The target is a protein containing the C-terminal domain of the flagellar motor switch protein FliG, from the FCB group of bacteria. Its site is a mostly helical surface that mixes charged, aromatic and aliphatic side chains. The binder is an antibody Fv.

Target sequence: MSLPIHLSTFGDIANLDDDQVKEIIARVGRDDLTVALKAASEPVKDKVLGNMSEEERHALTQYMEYLGPMLLTEVEVVQLQIINKFKDGPGNDEFV

Starting design: VH: EVQLVQSGAEVKKPGSSVKVSCKASGGTFRSSAISWVRQAPGQGLEWMGAIPPLSGKANYAQKFQGRVTITADESTSTAYMELSSLRSEDTAVYYCARNRPSKQTLKYWGQGTLVTVSS VL: NFMLTQPHSVSESPGKTVTISCTRSSGSIGSDGVQWYQQRPGSAPTTVIYENNERPSGVPDRFSGSIDSSSNSASLTISGLKTEDEADYYCQSFDFSTIQIIFGGGTKLTVL

The two are predicted to dock like this:
């Protein structure tokens, strides 16, 4: 059982451990993940792609090329949708 | 309030081509892919291909590779499907349908275009 | 590409519950989303379930979708059947690795 994942920003993914990233990959649709990565920082891309098989990376790359250019606002909406799926963890909350 | 309005019914001879149009209104054309789906009389739905409007690079079902060309004109918010070397078994209703690039749900459907191929 | 297999027809009485299955031949059902479309005679299809179990606005909550990983199948369940539910129903999913939209063969629902 992995620790609960809490994302405040899409960039927080770069700071997760590998098991947490694999949980994100498993729970987020591959289509949404591909779109979200179009505007992700290099540390986030490295973290996510590094936790995929070569087969998964190849399929994702082919889909990204098929999609082509996208509006940044559309990509950001998808990133927010992903963030919202993981808002139920404690994150930086103080203990009370 | 997304609408997809297709061109009218066509009667075609075997060996000819048909080009069906699909004009999108409401929502942003640039954020959508347009799929083409056909249905022969009494038969099921058959996906033909799709095009994301910005890339201009269509993807086709293997059955139709080489006979179908799908294009999009962003300036008029219109997608097109051209099917060549028509045969009687190509008689069908042809639908366009809209899906977001990140989702492969065909949420909005055109009214359909009947193409009849007869001698 | 994988195949989606549906029963050719199902029937049930008004007020009862019917379940339409959609079995995927390879790869995990639901991983790339399963959609369900209703098509009445002479009309374009309409979406009744998307992303496995979501309902579009305006679709009654008596329509529900589910995934059974043990049988590698999706199901559309319609409770409280009404005569207007008589239609053809198609499941659909996506083969991510080939960028292909895959339809099931369709199921004719008869409400007797």
């Amino acid at each position: 059982m992995s620790l609960p994942i809490h994302l405040s920003t899409f960039g927080d993914i770069a700071n997760l451990d590998d098991d947490q990233v694999k949980e994100i990959i498993a729970r987020v649709g591959r289509d949404d993940l591909t779109v979200a990565l179009k505007a992700a920082s290099e540390p986030v891309k490295d973290k996510v792609l590094g936790n995929m098989s070569e087969e998964e990376r190849h399929a994702l790359t082919q889909y990204m090329e098929y999609l082509g250019p996208m509006l940044l606002t559309e990509v950001e909406v998808v990133q927010l949708q992903i963030i919202n799926k993981f808002k139920d963890g404690p994150g930086n909350d103080e203990f009370v | 309030e997304v609408q997809l309005v297709q061109s009218g019914a066509e009667v075609k001879k075997p060996g000819s081509s048909v080009k069906v149009s699909c004009k999108a209104s409401g929502g942003t054309f640039r954020s959508s892919a347009i799929s083409w789906v056909r249905q022969a009389p009494g038969q099921g739905l058959e996906w033909m291909g799709a095009i994301p409007p910005l890339s201009g690079k269509a993807n086709y079902a293997q059955k139709f590779q080489g006979r179908v060309t799908i294009t999009a004109d962003e300036s008029t918010s219109t997608a097109y499907m051209e099917l060549s070397s028509l045969r009687s078994e190509d008689t069908a209703v042809y639908y366009c349908a809209r899906n977001r690039p990140s989702k492969q749900t065909l949420k909005y459907w055109g009214q359909g275009t009947l193409v009849t191929v007869s001698s | 590409n994988f195949m989606l297999t549906q029963p050719h027809s199902v029937s049930e009485s008004p007020g009862k519950t019917v379940t339409i299955s959609c079995t995927r031949s390879s790869g995990s059902i639901g991983s790339d989303g399963v959609q369900w479309y209703q098509q009445r005679p002479g009309s374009a299809p309409t979406t009744v379930i998307y992303e496995n179990n979501e309902r579009p606005s305006g679709v009654p909550d008596r329509f529900s979708g589910s995934i059974d990983s043990s049988s590698n199948s999706a199901s559309l369940t319609i409770s409280g059947l009404k005569t207007e539910d008589e239609a053809d129903y198609y499941c659909q999913s996506f083969d991510f690795s080939t960028i292909q939209i895959i339809f099931g063969g369709g199921t004719k629902l008869t409400v007797l």

All structures and binding effects described here are computed predictions; none has been measured. Binder residues carry H: for the heavy chain or L: for the light chain, target residues have no prefix, and numbering is sequential along each chain. Each step modifies the parent sequence, the best design up to that point.

## Step 1: H:Gln104 and L:Phe94

The substitutions are H:Gln104 to Asp and L:Phe94 to Gln. Both old residues meet Tyr63, the glutamine by a hydrogen bond and the phenylalanine by packing. The result is a predicted loss, and the parent sequence stays. The pose shifts, H:Asp104 finds no steady partner, and L:Gln94 only grazes Tyr63. A weaker hold on this ring is the likely cause.

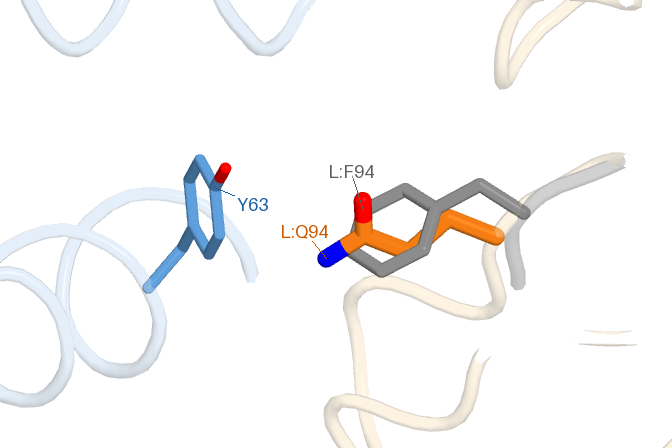
L:Phe94 to Gln beside Tyr63, with the old side chain gray, the new one orange and target residues blue. Each close-up shows one of several predicted models, with close polar atoms joined by dashes; the description keeps to bonds found in a majority of the models.

## Step 2: H:Ser102 and H:Lys103

This step changes H:Ser102 to Gly and H:Lys103 to Arg. The serine rests on Val35, and the lysine forms a salt bridge with Asp32. Predicted binding is about the same, so neither is kept. Arginine preserves the bridge and reaches Asp31 and Gln81, while a backbone hydrogen bond to Tyr63 passes from H:Pro101 to the glycine. The contacts seem traded rather than improved.

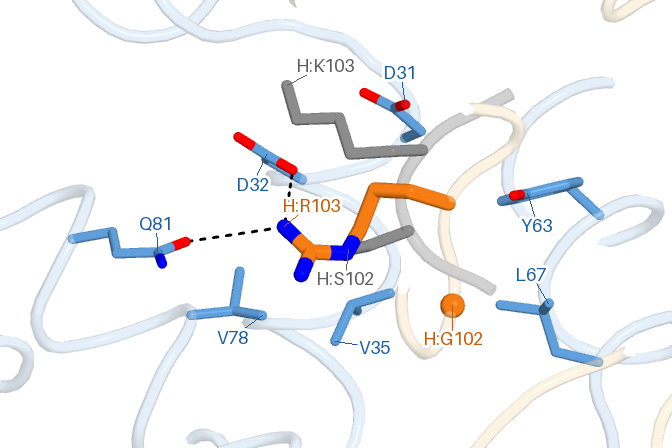
H:Ser102 to Gly and H:Lys103 to Arg, with Asp32, Val35, Tyr63 and Gln81.

## Step 3: H:Lys57 and H:Ser102

H:Lys57 to Ile replaces a residue that grazes Tyr66, and H:Ser102 to Lys one that lies against Val35. The model finds little difference, and the parent sequence stands. The isoleucine remains peripheral. H:Lys102 adds packing against Met70 and a salt bridge with Glu74, but other binder residues lose contact with both, which may cancel the benefit.

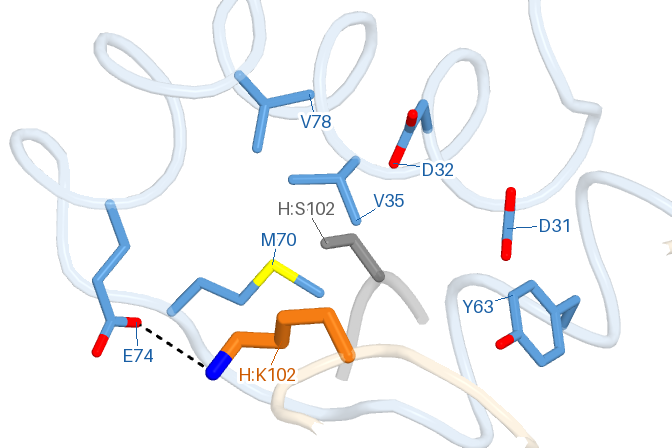
H:Ser102 to Lys, with Val35, Met70 and Glu74.

## Step 4: H:Ala50

The single substitution is H:Ala50 to Lys, at a position in faint contact with Tyr66. The variant is less likely to bind, by the model, and is dropped. Lysine makes no firmer contact, while H:Pro52 loses Tyr66 and H:Pro101 loses Tyr63 and Met70. The long, charged side chain probably disturbs its neighbours.

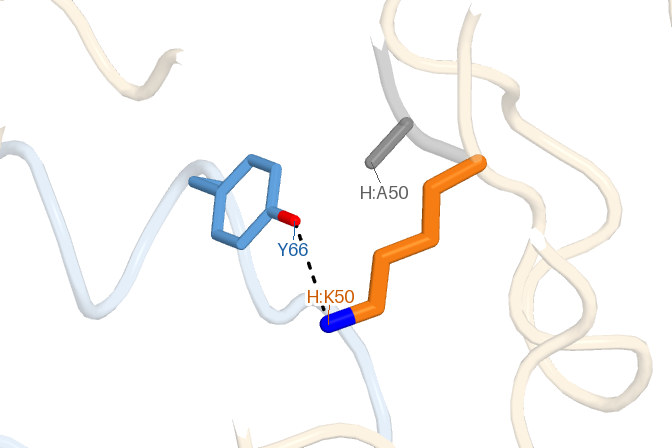
H:Ala50 to Lys, with Tyr66.

## Step 5: H:Ser102 and L:Gly33

H:Ser102 to Ala comes with L:Gly33 to Tyr. The serine touches Val35, and the glycine has no steady target contact. A predicted gain makes this the parent sequence. Alanine keeps Val35, while tyrosine lies against Gly29 and Asp32, hydrogen-bonding to Asp32 and the Gly29 backbone. A ring tipped with a hydroxyl plausibly suits this polar patch, though neither substitution is tested alone.

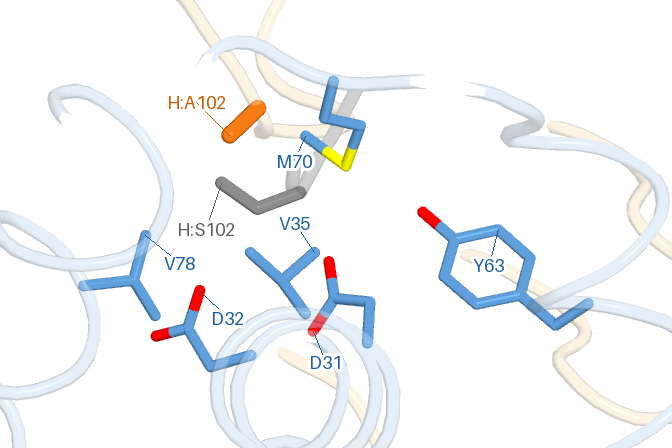
H:Ser102 to Ala, with Val35, Tyr63 and Val78.

## Step 6: H:Lys103 and L:Phe96

Next come H:Lys103 to Leu and L:Phe96 to Ile. The lysine bonds to Asp32 and Gln81; the phenylalanine sits among Arg30, Asp31, Ala59, Leu60 and Tyr63. By the model, the variant is more likely to bind, and both substitutions are carried forward.

Isoleucine retains Arg30, Leu60 and Tyr63. Leucine meets Tyr63 and forms a backbone hydrogen bond with Asp31, and new bonds to Tyr66 and Glu74 appear elsewhere. The branched isoleucine may fit better than a ring, but its share is not isolated.

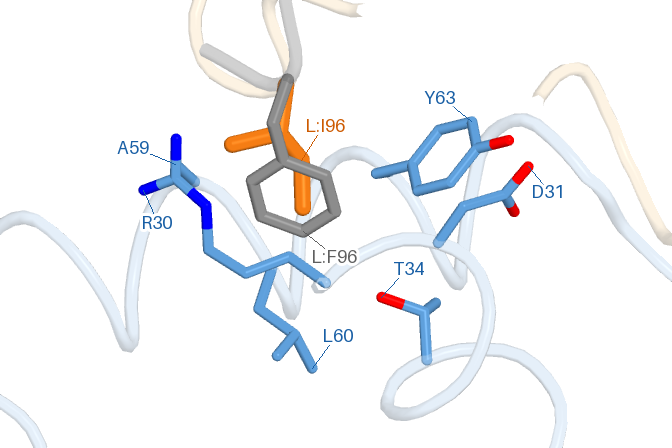
L:Phe96 to Ile, with Arg30, Ala59, Leu60 and Tyr63.

## Step 7: H:Ala58 and H:Pro101

The substitutions are H:Ala58 to Met and H:Pro101 to Asn. The alanine brushes Tyr66, and the proline rests on Val35 and Val78. The pair brings a predicted loss and is set aside. Methionine has no steady contact. Asparagine hydrogen-bonds to Asp32 and Gln81, but H:Arg100 loses its salt bridge with Glu74. Removing proline may loosen the loop.

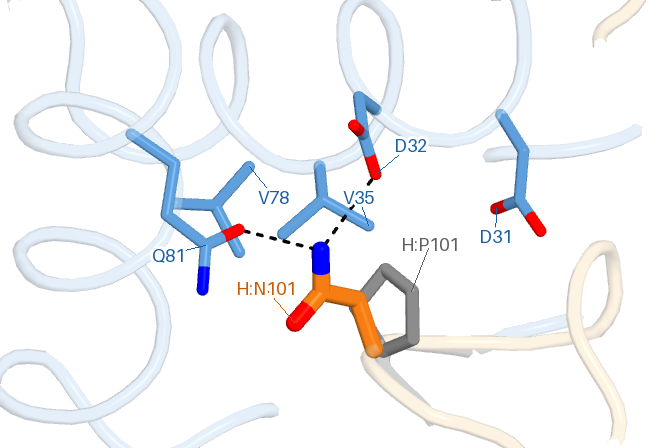
H:Pro101 to Asn, with Asp32, Val35, Val78 and Gln81.

## Step 8: H:Arg100 and H:Leu103

H:Arg100 to Pro replaces the partner of Glu74, and H:Leu103 to Lys a residue touching Asp31 and Tyr63. The prediction is essentially unchanged, and the parent sequence remains. In a shifted pose, lysine regains Asp32 and Gln81, while the Glu74 bridge and backbone hydrogen bonds to Tyr66 disappear. These changes apparently balance.

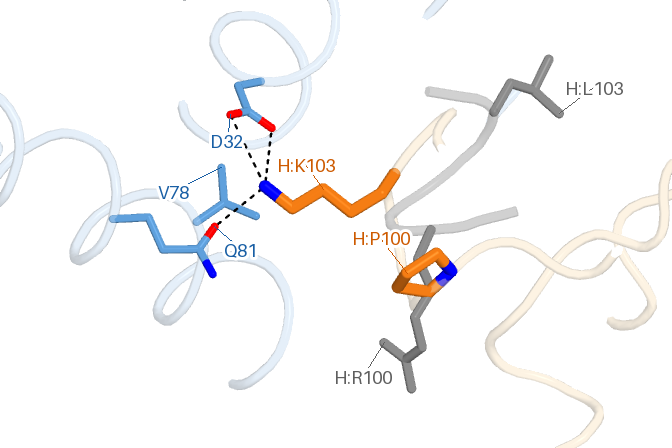
H:Leu103 to Lys and H:Arg100 to Pro, with Asp32, Val78 and Gln81, the old binder laid onto the new pose.

## Step 9: H:Leu103 and L:Tyr33

This step changes H:Leu103 to Ala and L:Tyr33 to Asp. The leucine contacts Asp31 and Tyr63; the tyrosine covers Val28, Gly29 and Asp32. The predicted loss is large, and neither is kept. Alanine hardly reaches the target, and L:Asp33 puts a negative charge beside Asp31 and Asp32. Repulsion probably compounds the lost packing and hydrogen bonds.

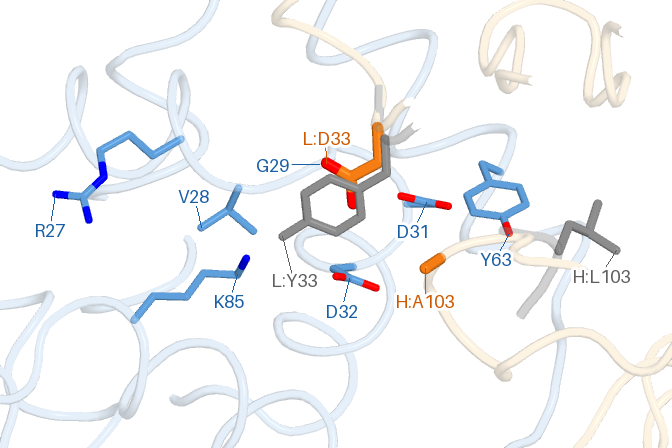
L:Tyr33 to Asp and H:Leu103 to Ala, with Gly29, Asp31, Asp32 and Tyr63.

## Step 10: H:Leu103 and L:Ile96

H:Leu103 to Tyr is paired with L:Ile96 to Phe. Both old residues touch Tyr63, the leucine also meeting Asp31 and the isoleucine Arg30 and Leu60. The model makes binding less likely, so the parent sequence stays. Tyrosine extends to Tyr66 and Leu67, and phenylalanine adds Ala59, but L:Ser31 loses its backbone hydrogen bond with Arg30. The added bulk may unseat that light-chain loop.

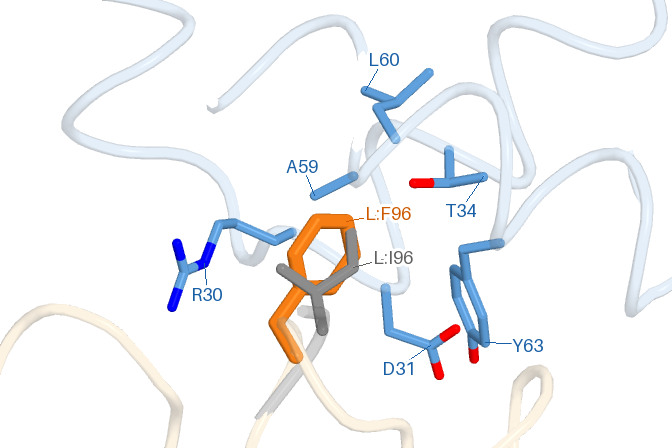
L:Ile96 to Phe, with Arg30, Ala59, Leu60 and Tyr63.

## Step 11: H:Pro52 and H:Leu103

The substitutions are H:Pro52 to Gln and H:Leu103 to Lys. The proline lies against Tyr66, and the leucine contacts Asp31 and Tyr63. The outcome is a predicted gain, and both enter the parent sequence.

The pose shifts, glutamine keeps Tyr66, and lysine recovers its salt bridge with Asp32 and hydrogen bond to Gln81. The same lysine brings no net gain in step 8, so the accompanying substitution seems to matter.

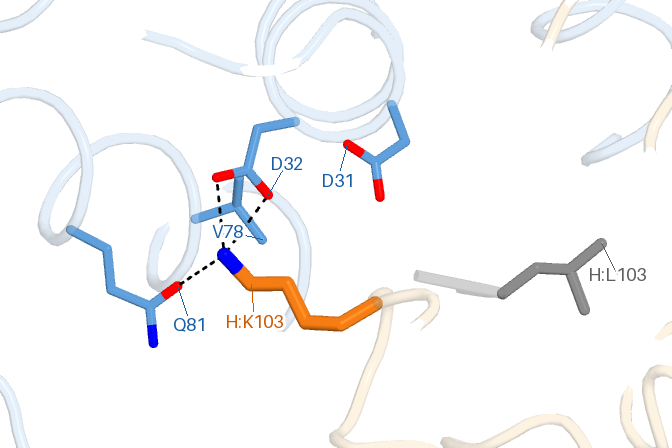
H:Leu103 to Lys, with Asp31, Asp32 and Gln81, the old binder laid onto the new pose.

## Step 12: H:Gln52 and L:Ile96

H:Gln52 to Leu alters a contact with Tyr66, and L:Ile96 to Asn alters the residue among Arg30, Asp31, Ala59, Leu60 and Tyr63. The variant is far less likely to bind, by the model, and is dropped. It cannot be placed reliably on the target, so no contacts explain the result. One possibility is that a polar amide is costly to bury beside Leu60 and Tyr63.

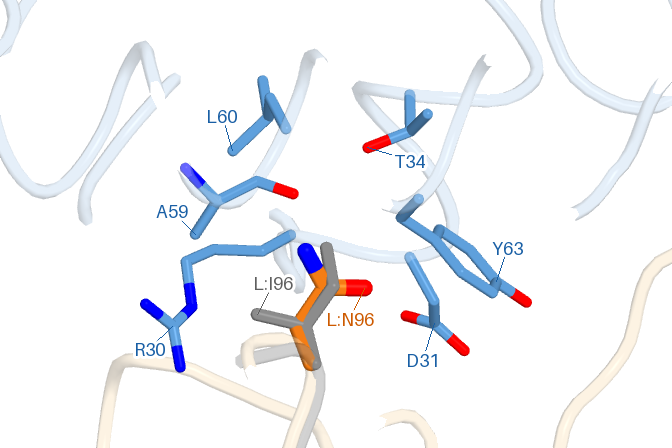
L:Ile96 to Asn, with Arg30, Leu60 and Tyr63, the variant laid onto the earlier design's pose.

## Step 13: L:Glu51 and L:Ile96

Here the changes are L:Glu51 to Tyr and L:Ile96 to Val. The glutamate pairs with Lys85 while lying near the like-charged Asp32; the isoleucine occupies the patch around Leu60. A large predicted loss leaves the parent sequence in place. Tyrosine only skims Asp32, and the shorter valine no longer reaches Leu60. The missing salt bridge, the reduced packing or both could be responsible.

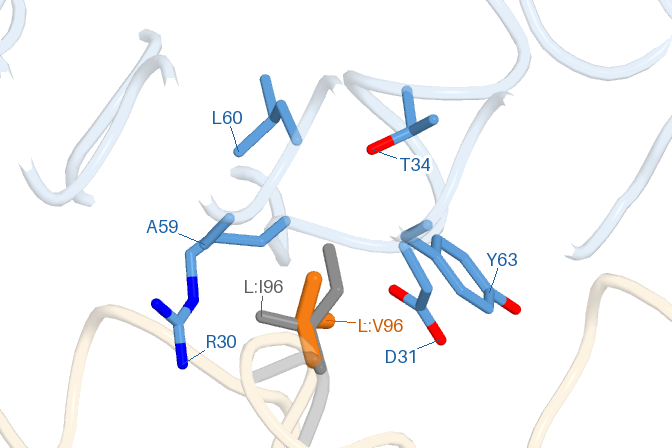
L:Ile96 to Val, with Arg30, Ala59, Leu60 and Tyr63.

## Step 14: H:Lys107

H:Lys107 to Leu changes a residue with no steady target contact. By the model, binding becomes more likely, and the substitution is kept. Leucine has no steady contact either. Elsewhere, H:Pro101 meets Glu74, L:Tyr33 meets Lys85, and H:Gln104 exchanges its hydrogen bond to Tyr63 for packing. Direct contacts do not explain the gain, which may come from loop shape.

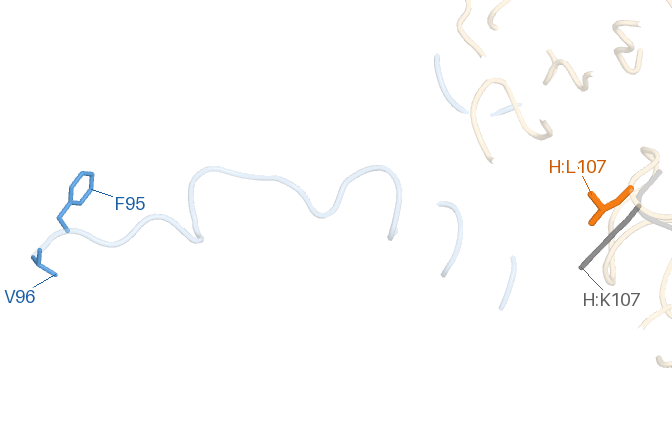
H:Lys107 to Leu, with the target's Phe95 and Val96.

## Step 15: L:Gly30 and L:Glu51

L:Gly30 to Phe accompanies L:Glu51 to Phe. The glycine skirts Ile25, Ala26 and Val28, and the glutamate bridges to Lys85. The pair gives a large predicted loss and is discarded. L:Phe30 merely brushes Ala26, L:Phe51 has no steady partner, and L:Tyr33 loses Val28 and Lys85. As in step 13, removing the salt bridge may contribute, although it is never removed by a single substitution.

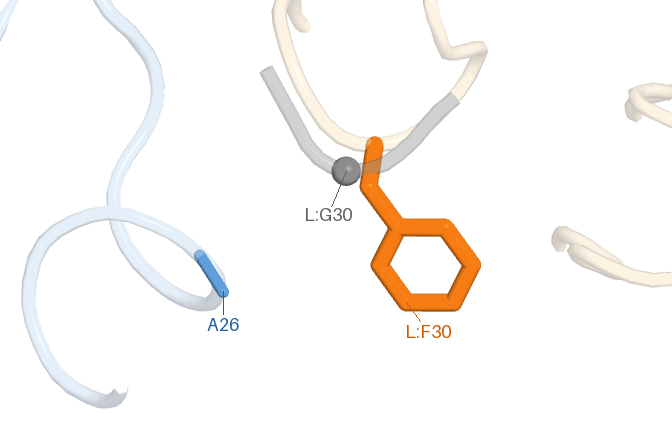
L:Gly30 to Phe, with Ala26.

## Step 16: L:Tyr33 and L:Asp95

The substitutions are L:Tyr33 to Phe and L:Asp95 to Arg. The tyrosine hydrogen-bonds to Gly29 and Asp32, and the aspartate pairs with Arg30. The model finds this variant much less likely to bind, and it is not kept.

Phenylalanine still touches Gly29 and Asp32 but lacks the hydroxyl to bond with them. Arginine has no steady contact, and L:Asp32 also loses its salt bridge with Arg30. Both sets of polar losses probably count.

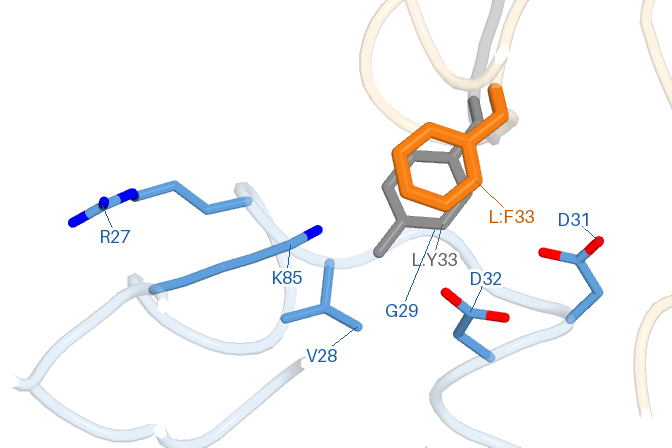
L:Tyr33 to Phe, with Val28, Gly29, Asp32 and Lys85.

## Step 17: H:Asn59 and L:Phe94

This step changes H:Asn59 to Ser and L:Phe94 to Leu. The asparagine rests on Tyr66, and the phenylalanine on Asp31 and Tyr63. A predicted loss follows, and the parent sequence stands. Serine adds a hydrogen bond to Tyr66 and leucine keeps Tyr63, but the salt bridges of L:Glu51 and L:Asp95 disappear. Taken with step 1, this suggests that the ring helps seat the light chain.

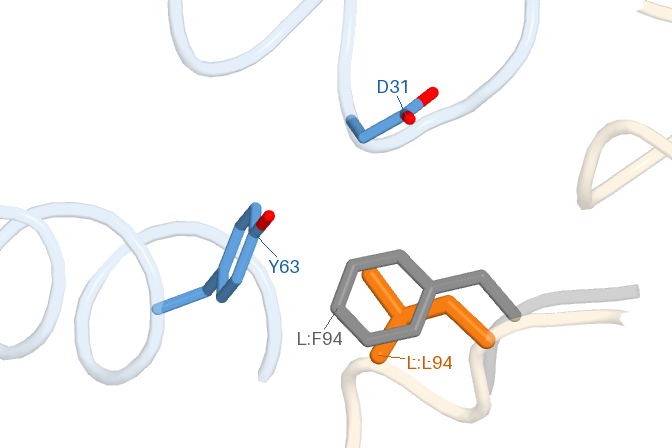
L:Phe94 to Leu, with Asp31 and Tyr63.

## The resulting design

The best design is that of step 14, which by the model is far more likely to bind than the start and has a confidently predicted interface. It carries H:Pro52 to Gln, H:Ser102 to Ala, H:Lys107 to Leu, L:Gly33 to Tyr and L:Phe96 to Ile.

Final sequence: VH: EVQLVQSGAEVKKPGSSVKVSCKASGGTFRSSAISWVRQAPGQGLEWMGAIQPLSGKANYAQKFQGRVTITADESTSTAYMELSSLRSEDTAVYYCARNRPAKQTLLYWGQGTLVTVSS VL: NFMLTQPHSVSESPGKTVTISCTRSSGSIGSDYVQWYQQRPGSAPTTVIYENNERPSGVPDRFSGSIDSSSNSASLTISGLKTEDEADYYCQSFDISTIQIIFGGGTKLTVL

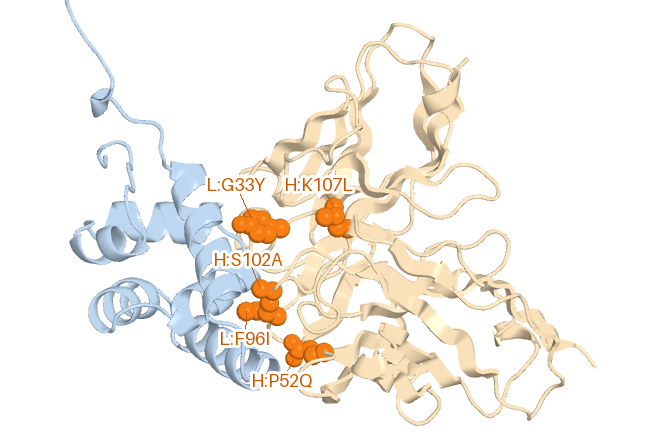
The final complex, with the target pale blue, the binder pale orange and side chains that differ from the start as orange spheres.

## What the target wants

The predictions favor a tyrosine at L:33, whose ring and hydroxyl together engage Gly29 and Asp32. At L:96 they favor isoleucine, a medium-sized hydrophobic side chain that reaches Leu60; designs with Phe, Val or Asn there fare worse. Tyr63 is further held by L:Phe94 and H:Gln104, and Tyr66 by H:Gln52, H:Asn59 and L:Ile99.

Around this packing, the model favors complementary charges: L:Asp32 and L:Asp95 for Arg30, L:Glu51 for Lys85, and H:Lys103 for Asp32, although H:103 also tolerates Arg or Leu. H:102 accepts several side chains, and leucine is preferred to lysine at H:107 despite making no steady contact.

The predictions argue against an acid at L:33, a base at L:95, lysine at H:50, replacing H:Pro101 with Asn, and aromatic rings at L:30 or L:51. Except at H:50 and H:107, these preferences are inferred from paired substitutions and modelled contacts, so each residue's share remains uncertain.